The starting design is a nanobody that sits against the helices of a bacterial four-helix bundle protein, holding on mainly through CDR2 with help from CDR3. All structures and binding changes described here are computational predictions, not laboratory observations.

Target sequence: MTFPFEQLEVWRRSVSFAEKLLSFADQKIDRKDAFSLGEQLRRAVISISNNIAEGGGRNNRKEKKYFYNIARGSVYEVVSLLEICKRRGYLEQGGHATLYRDAEEIARMLSGLMNSAS

Starting nanobody: QVQLQESGGGLVQTGGSLRLSCKASGRTSDVENMAWSRQAPGKQREFVASIYLSLGLTYYSGSVKGRFTVSRDNAKETVYLQMNDLKPEDSAVYYCAAAPYFSPSVSPDDFAYWGRGTQVTVSS

Predicted complex (target, then binder):
Amino acid sequence: MTFPFEQLEVWRRSVSFAEKLLSFADQKIDRKDAFSLGEQLRRAVISISNNIAEGGGRNNRKEKKYFYNIARGSVYEVVSLLEICKRRGYLEQGGHATLYRDAEEIARMLSGLMNSAS
Amino acid sequence: QVQLQESGGGLVQTGGSLRLSCKASGRTSDVENMAWSRQAPGKQREFVASIYLSLGLTYYSGSVKGRFTVSRDNAKETVYLQMNDLKPEDSAVYYCAAAPYFSPSVSPDDFAYWGRGTQVTVSS
């Protein structure tokens, strides 16, 4: 059995993005920031995929759009946290640029999904 | 269109060290993840270690964790495998692999490009 949200490319990308950022938080964010910056980053990135899955499970178009919009807001939260990671010295410019592009792609796909749900 | 060349293999005694290198050439802008795998005679190819180049994220098999270190030189598009405390069971052909995407996976199917391999032999 395959759940409907598993067919969404944006969901697959968001899970991959979460795996990448959880690994980043584990390996690169120092213990002094683990339960603040690191924890906020983990929560935000997991929220993306979970809200896409929640929206995928709704029959109502308004409810679908609501959860996809929350997922996109979580993408924005990740982008804000990544800037803080860069300024704290945990993320160099090249790595930041890569993650920024990943976030942009997910946000664009979510916007497109929300528009088609209308 | 990505070529991978391993070097640094050889014969070493138990407890010794070796450093392997893998240089990527060709369309290296598409190389995001590089890995080391190994294959002993009569055995399946197994994952050893990987590095996601843009973030320096590293992953290790349980059998080598704490003994091996993967690292990178992005200016030369080269990755290294520092192998310490070598054991006879580490003897194998070591292959470099590359993929155009992030994957911490241990599956060979996740890598699009492979080198020809370099032999490591650990004597008792």

Residues are numbered sequentially along each chain, not by an antibody scheme. In the binder's CDR2, Y52 hydrogen-bonds to target K20, and Y59 to target S23. Between these tyrosines, L55 and L57 lay aliphatic side chains on the helices, while G56 and T58 form backbone hydrogen bonds with target K28 and Q27, respectively. From CDR3, F102 rests on target E19 and K20, and P104 on E19.

Each variant is built on the best design so far, the incumbent, and compared with it.

## Variant 1: L55F

Binder L55 lies against target K20, G95 and L99. Introduced into the binder, L55F gives a predicted affinity that is severely compromised, and the starting design remains the incumbent. The phenylalanine keeps those neighbors, reaches target L91 and adds a backbone hydrogen bond to K28. The contacts do not explain the loss, though a rigid ring may fit less comfortably than leucine.

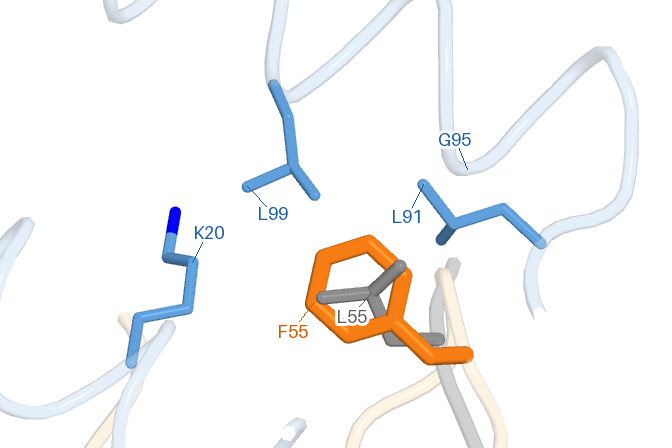
L55F beside target K20, L91, G95 and L99, with the old side chain in gray, the new one in orange and target residues in blue. Each close-up shows one of several predicted models, with close polar atoms joined by dashes; the discussion ignores those that don't recur across predictions.

## Variant 2: G56D and F111G

Binder G56 makes a backbone hydrogen bond to target K28, whereas F111 has no lasting target contact. In summary, the pair is a predicted improvement, and both swaps enter the incumbent. D56 keeps the backbone bond, and binder L57 now also touches target K20. Aspartate may restrain the loop or complement the nearby lysine's charge, but its effect cannot be separated from that of F111G.

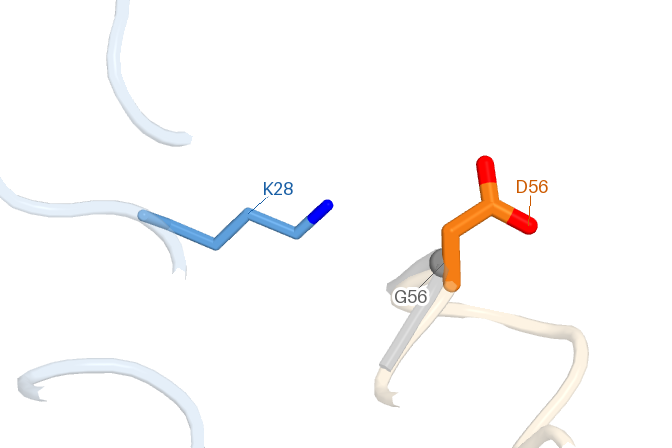
G56D with target K28.

## Variant 3: S54T and L57Y

In the incumbent, S54 touches target T98, and L57 nestles among target K20, S23, F24, Q27 and K28. The upshot is that this variant is predicted to bind far worse, so it is discarded. It cannot be placed reliably on the target, leaving no new contacts to read. Tyrosine may be too large for the leucine's site, although threonine's extra methyl could also contribute.

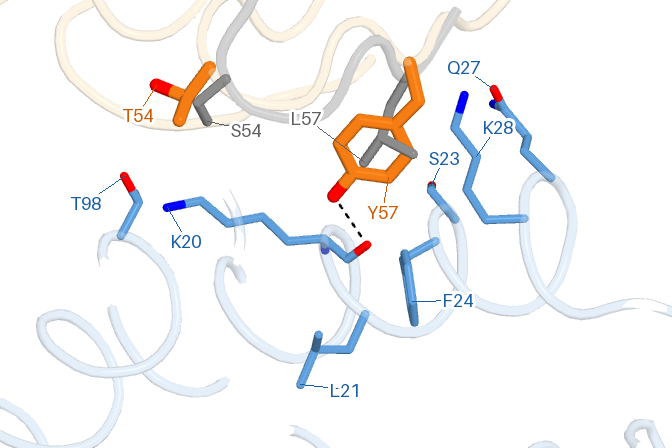
L57Y and S54T among target K20, L21, S23, F24, Q27, K28 and T98.

## Variant 4: Y59F and F102I

Binder Y59 leans on and hydrogen-bonds to target S23, while F102 covers target E19 and K20. The computed consequence for complex formation is a large loss, and neither swap is kept.

The binder shifts. F59 still meets S23 but lacks the hydroxyl for the bond, and I102 only grazes target R13, K20 and D102. Binder S54 gains a hydrogen bond to target T98, but target K20 loses its bond to Y52 and its contact with L57. Either swap could have unsettled the interface.

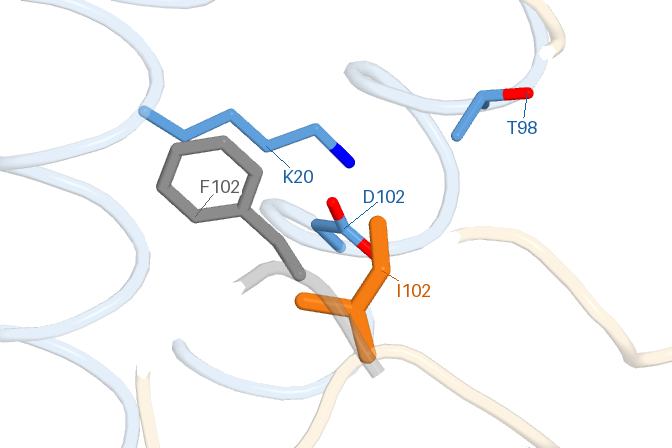
F102I near target K20, T98 and D102, with the old binder laid onto the new pose.

## Variant 5: L55Y

The incumbent's L55 contacts target G95 and L99. With L55Y, the predicted affinity falls sharply, and leucine stays. No dependable bound arrangement emerges. Taken with L55F, the result suggests that this site accommodates an aliphatic side chain more readily than an aromatic ring.

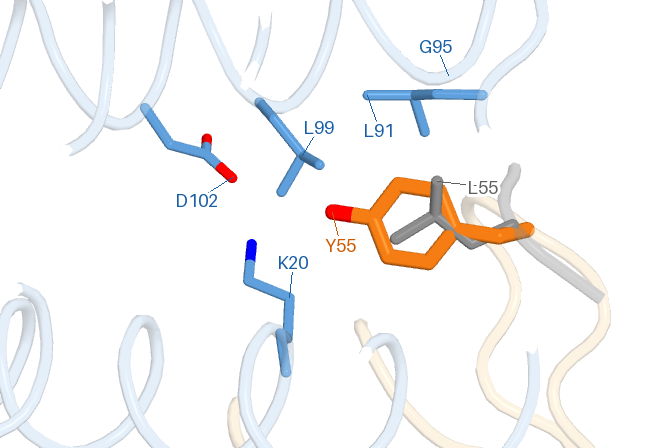
L55Y with target K20, L91, G95, L99 and D102.

## Variant 6: S54D and G111F

Binder S54 rests on target T98, and G111, here returned to phenylalanine, makes no persistent target contact. Introduced together, the swaps compromise the modelled affinity, and the incumbent stands. D54 forms a hydrogen bond with T98, while F111 still does not engage the target. The cost of partly burying a carboxylate may outweigh the new bond, or phenylalanine may affect CDR3 indirectly.

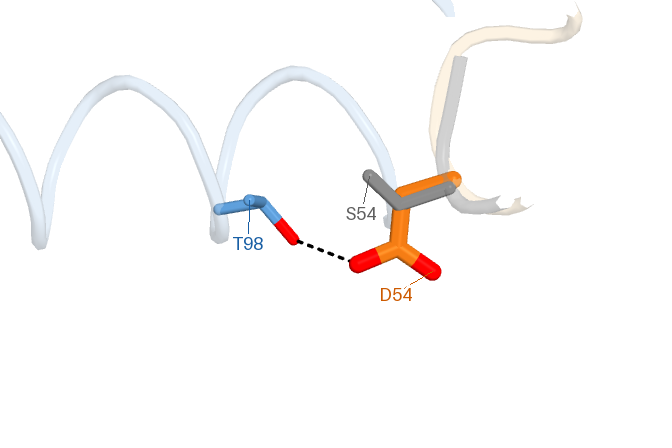
S54D beside target T98.

## Variant 7: D56G and Y101W

Binder D56 holds target K28 through a backbone hydrogen bond, and Y101 has no stable partner on the target. The pair amounts to a predicted setback and is not carried forward. G56 merely brushes target Q27 and K28, and W101 finds no steady contact. Binder L57 also loses target K20, and P104 loses target E19. This fits the idea that aspartate steadies CDR2, though the tryptophan may share responsibility.

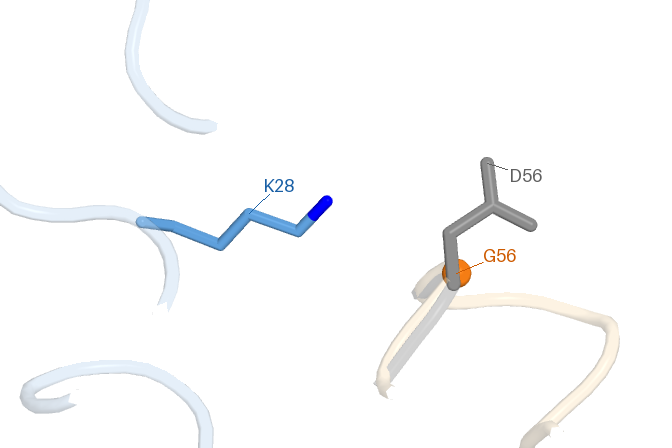
D56G beside target K28.

## Variant 8: Y59L

This swap replaces both the ring and the hydroxyl with which binder Y59 engages target S23. The variant is expected to bind the target far worse, so tyrosine is retained.

Leucine makes only glancing contact with target E19, S23 and Q27, and the binder moves. Its S54 gains a hydrogen bond to target T98, but Y52 loses its bond to target K20, L57 leaves K20, and F102 leaves E19. Much of this echoes variant 4, suggesting that the Y59 hydrogen bond helps position the whole interface.

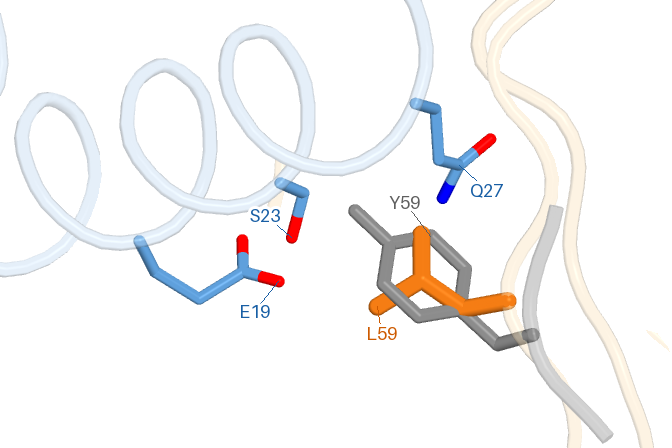
Y59L with target E19, S23 and Q27.

## Variant 9: S54A and L55I

Binder S54 sits on target T98, and L55 on target G95 and L99. For complex formation, the predicted consequence is a gain, and both swaps join the incumbent. A54 keeps the T98 contact, while I55 retains G95 and L99 and adds target F24. Isoleucine branches closer to the backbone than leucine and may fill this nonpolar patch better without added bulk. Alanine may also be easier to bury than serine, so neither swap can claim the gain alone.

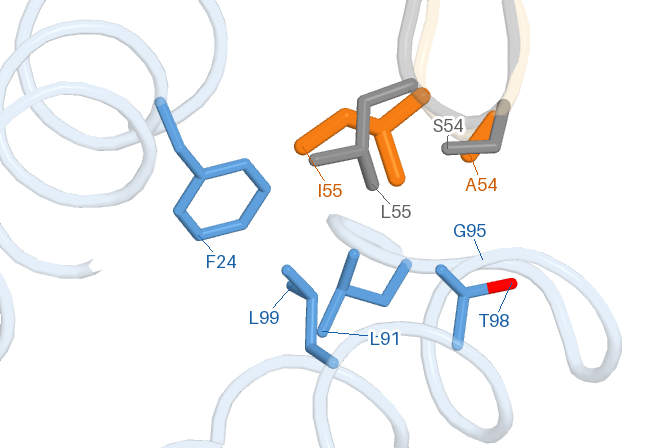
L55I and S54A among target F24, L91, G95, T98 and L99.

## Variant 10: Y59Q and P104R

Binder Y59 is hydrogen-bonded to target S23, and P104 lies against target E19. With these swaps, the computed affinity drops steeply, and the incumbent is unchanged. R104 keeps contact with E19 and forms a salt bridge to it, but Q59 scarcely reaches target S23 and Q27. The salt bridge probably cannot repay the loss of tyrosine, and removing proline may also loosen CDR3.

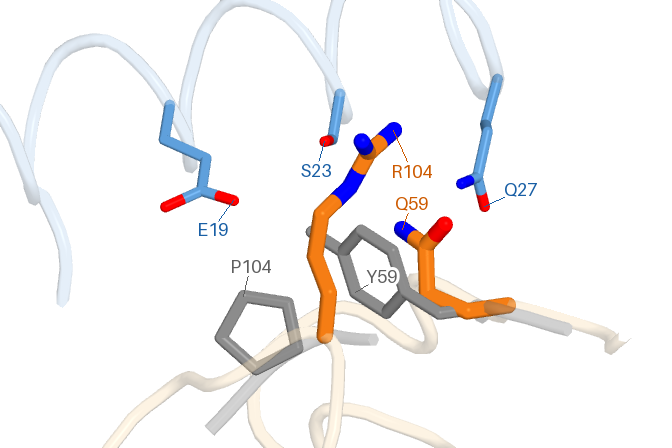
Y59Q and P104R with target E19, S23 and Q27.

## Variant 11: A54S and P104V

Binder A54 touches target T98, and P104 touches target E19. Placed in the binder, the swaps leave its predicted affinity badly compromised, and both are dropped. S54 and V104 keep the same partners, so the contacts offer no explanation. Serine's polarity or the loss of proline's backbone constraint could be responsible.

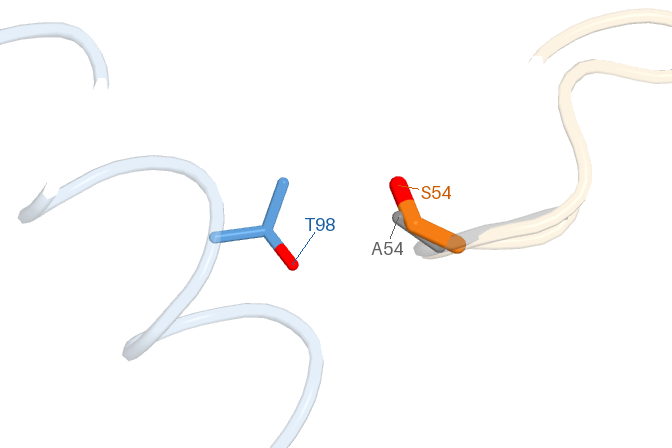
A54S beside target T98.

## Variant 12: Y52R

Binder Y52 lies along target K20 and hydrogen-bonds to it. In sum, Y52R is a major predicted setback, and tyrosine stays. The variant has no trustworthy placement on the target. A likely reason is that arginine gives up the aromatic surface while bringing a positive charge next to a lysine.

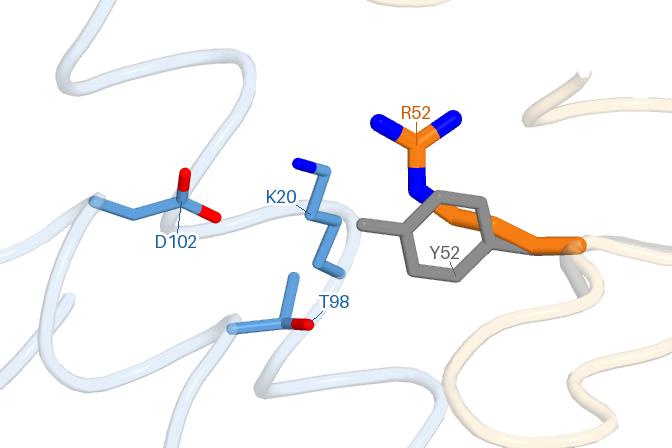
Y52R near target K20, T98 and D102, with the variant laid onto the earlier design's pose.

## Variant 13: Y52D

The same tyrosine, partner of target K20, now becomes a negatively charged residue. In short, this variant is predicted to bind far worse, and the incumbent holds. D52 hardly reaches K20, although binder E32 picks up a salt bridge to that lysine. Since both charges fare poorly at position 52, tyrosine's reach, ring and hydroxyl probably matter more than charge pairing.

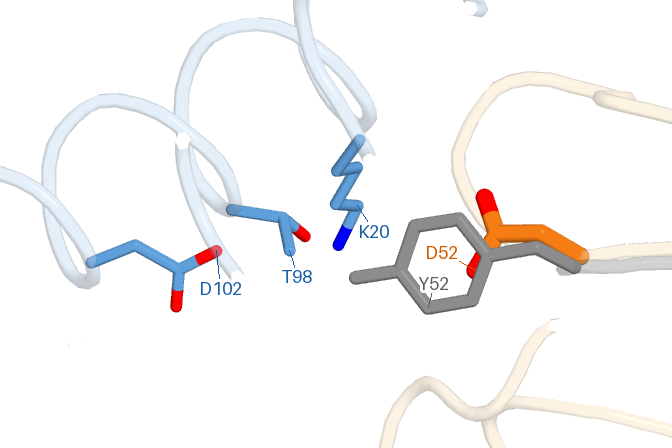
Y52D with target K20, T98 and D102.

## Variant 14: T58I and F102L

Binder T58 makes a backbone hydrogen bond to target Q27, and F102 rests on target E19 and K20. The modelled effect on complex formation is a heavy loss, so neither swap is adopted. I58 preserves the backbone bond, but L102 settles on target R13 instead, and binder P104 loses E19. The contacts point toward the missing ring as the cause, though T58I cannot be excluded.

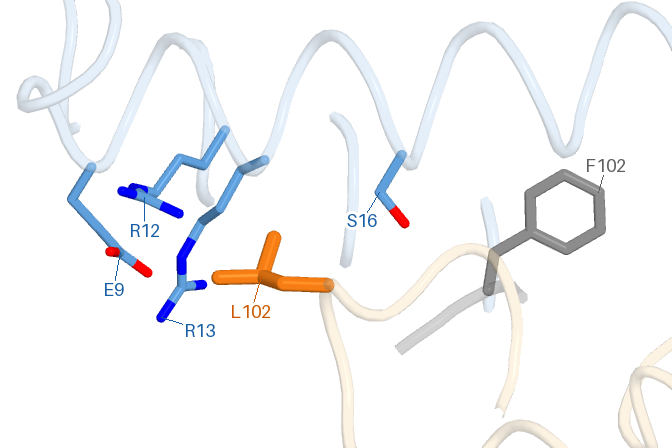
F102L near target E9, R12, R13 and S16, with the old binder laid onto the new pose.

## Variant 15: N33T

Binder N33, in CDR1, has no sustained contact with the target. With N33T, the predicted affinity rises, and the variant becomes the incumbent. T33 has no such contact either, so the interface does not account for the gain. The branched side chain may help support the neighboring binding loops.

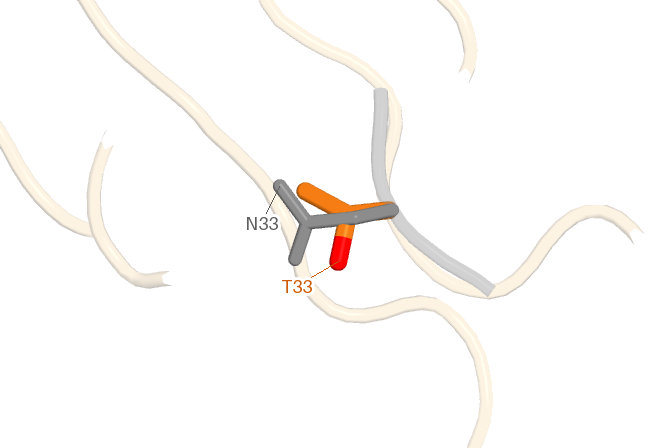
N33T, with no target residue close enough to be drawn.

## The resulting design

The best design overall is variant 15, which carries N33T, S54A, L55I, G56D and F111G. It is predicted to bind far better than the starting nanobody, and its interface is modelled with confidence.

Final sequence: QVQLQESGGGLVQTGGSLRLSCKASGRTSDVETMAWSRQAPGKQREFVASIYLAIDLTYYSGSVKGRFTVSRDNAKETVYLQMNDLKPEDSAVYYCAAAPYFSPSVSPDDGAYWGRGTQVTVSS

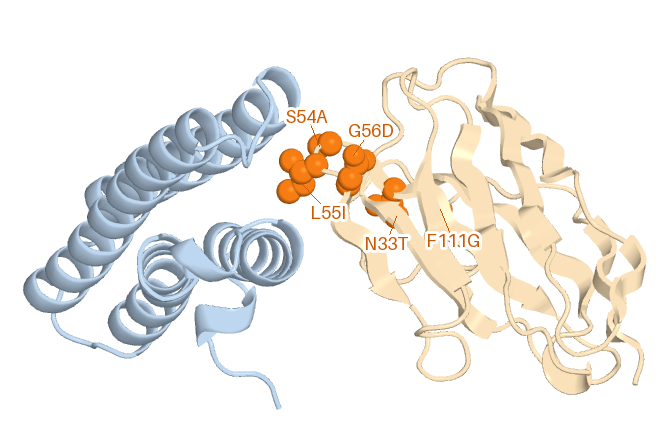
The whole final complex, with the target in pale blue, the binder in pale orange and side chains that differ from the start as orange spheres.

## What this target wants

The predictions favor tyrosines at binder positions 52 and 59, each combining ring packing with a hydrogen bond, to target K20 and S23 respectively. Between them, they favor compact nonpolar side chains: A54 on target T98, I55 on target F24, G95 and L99, and L57 along the helix from target K20 to K28. Binder D56 and T58 supply backbone hydrogen bonds to target K28 and Q27.

In CDR3, aromatic F102 and rigid P104 appear worth keeping against target E19. Outside the contact surface, T33 is favored, and G111 accompanies a gain. The preferences for A54, I55, D56, L57, T58, F102, P104 and G111 are less certain, because they rest on paired swaps.

The predictions argue against aromatic bulk at binder position 55 and probably 57, a charged residue at 52, and replacement of Y59. They also caution against trading a well-fitted side chain for a new salt bridge or hydrogen bond, since both appear in variants expected to bind far worse.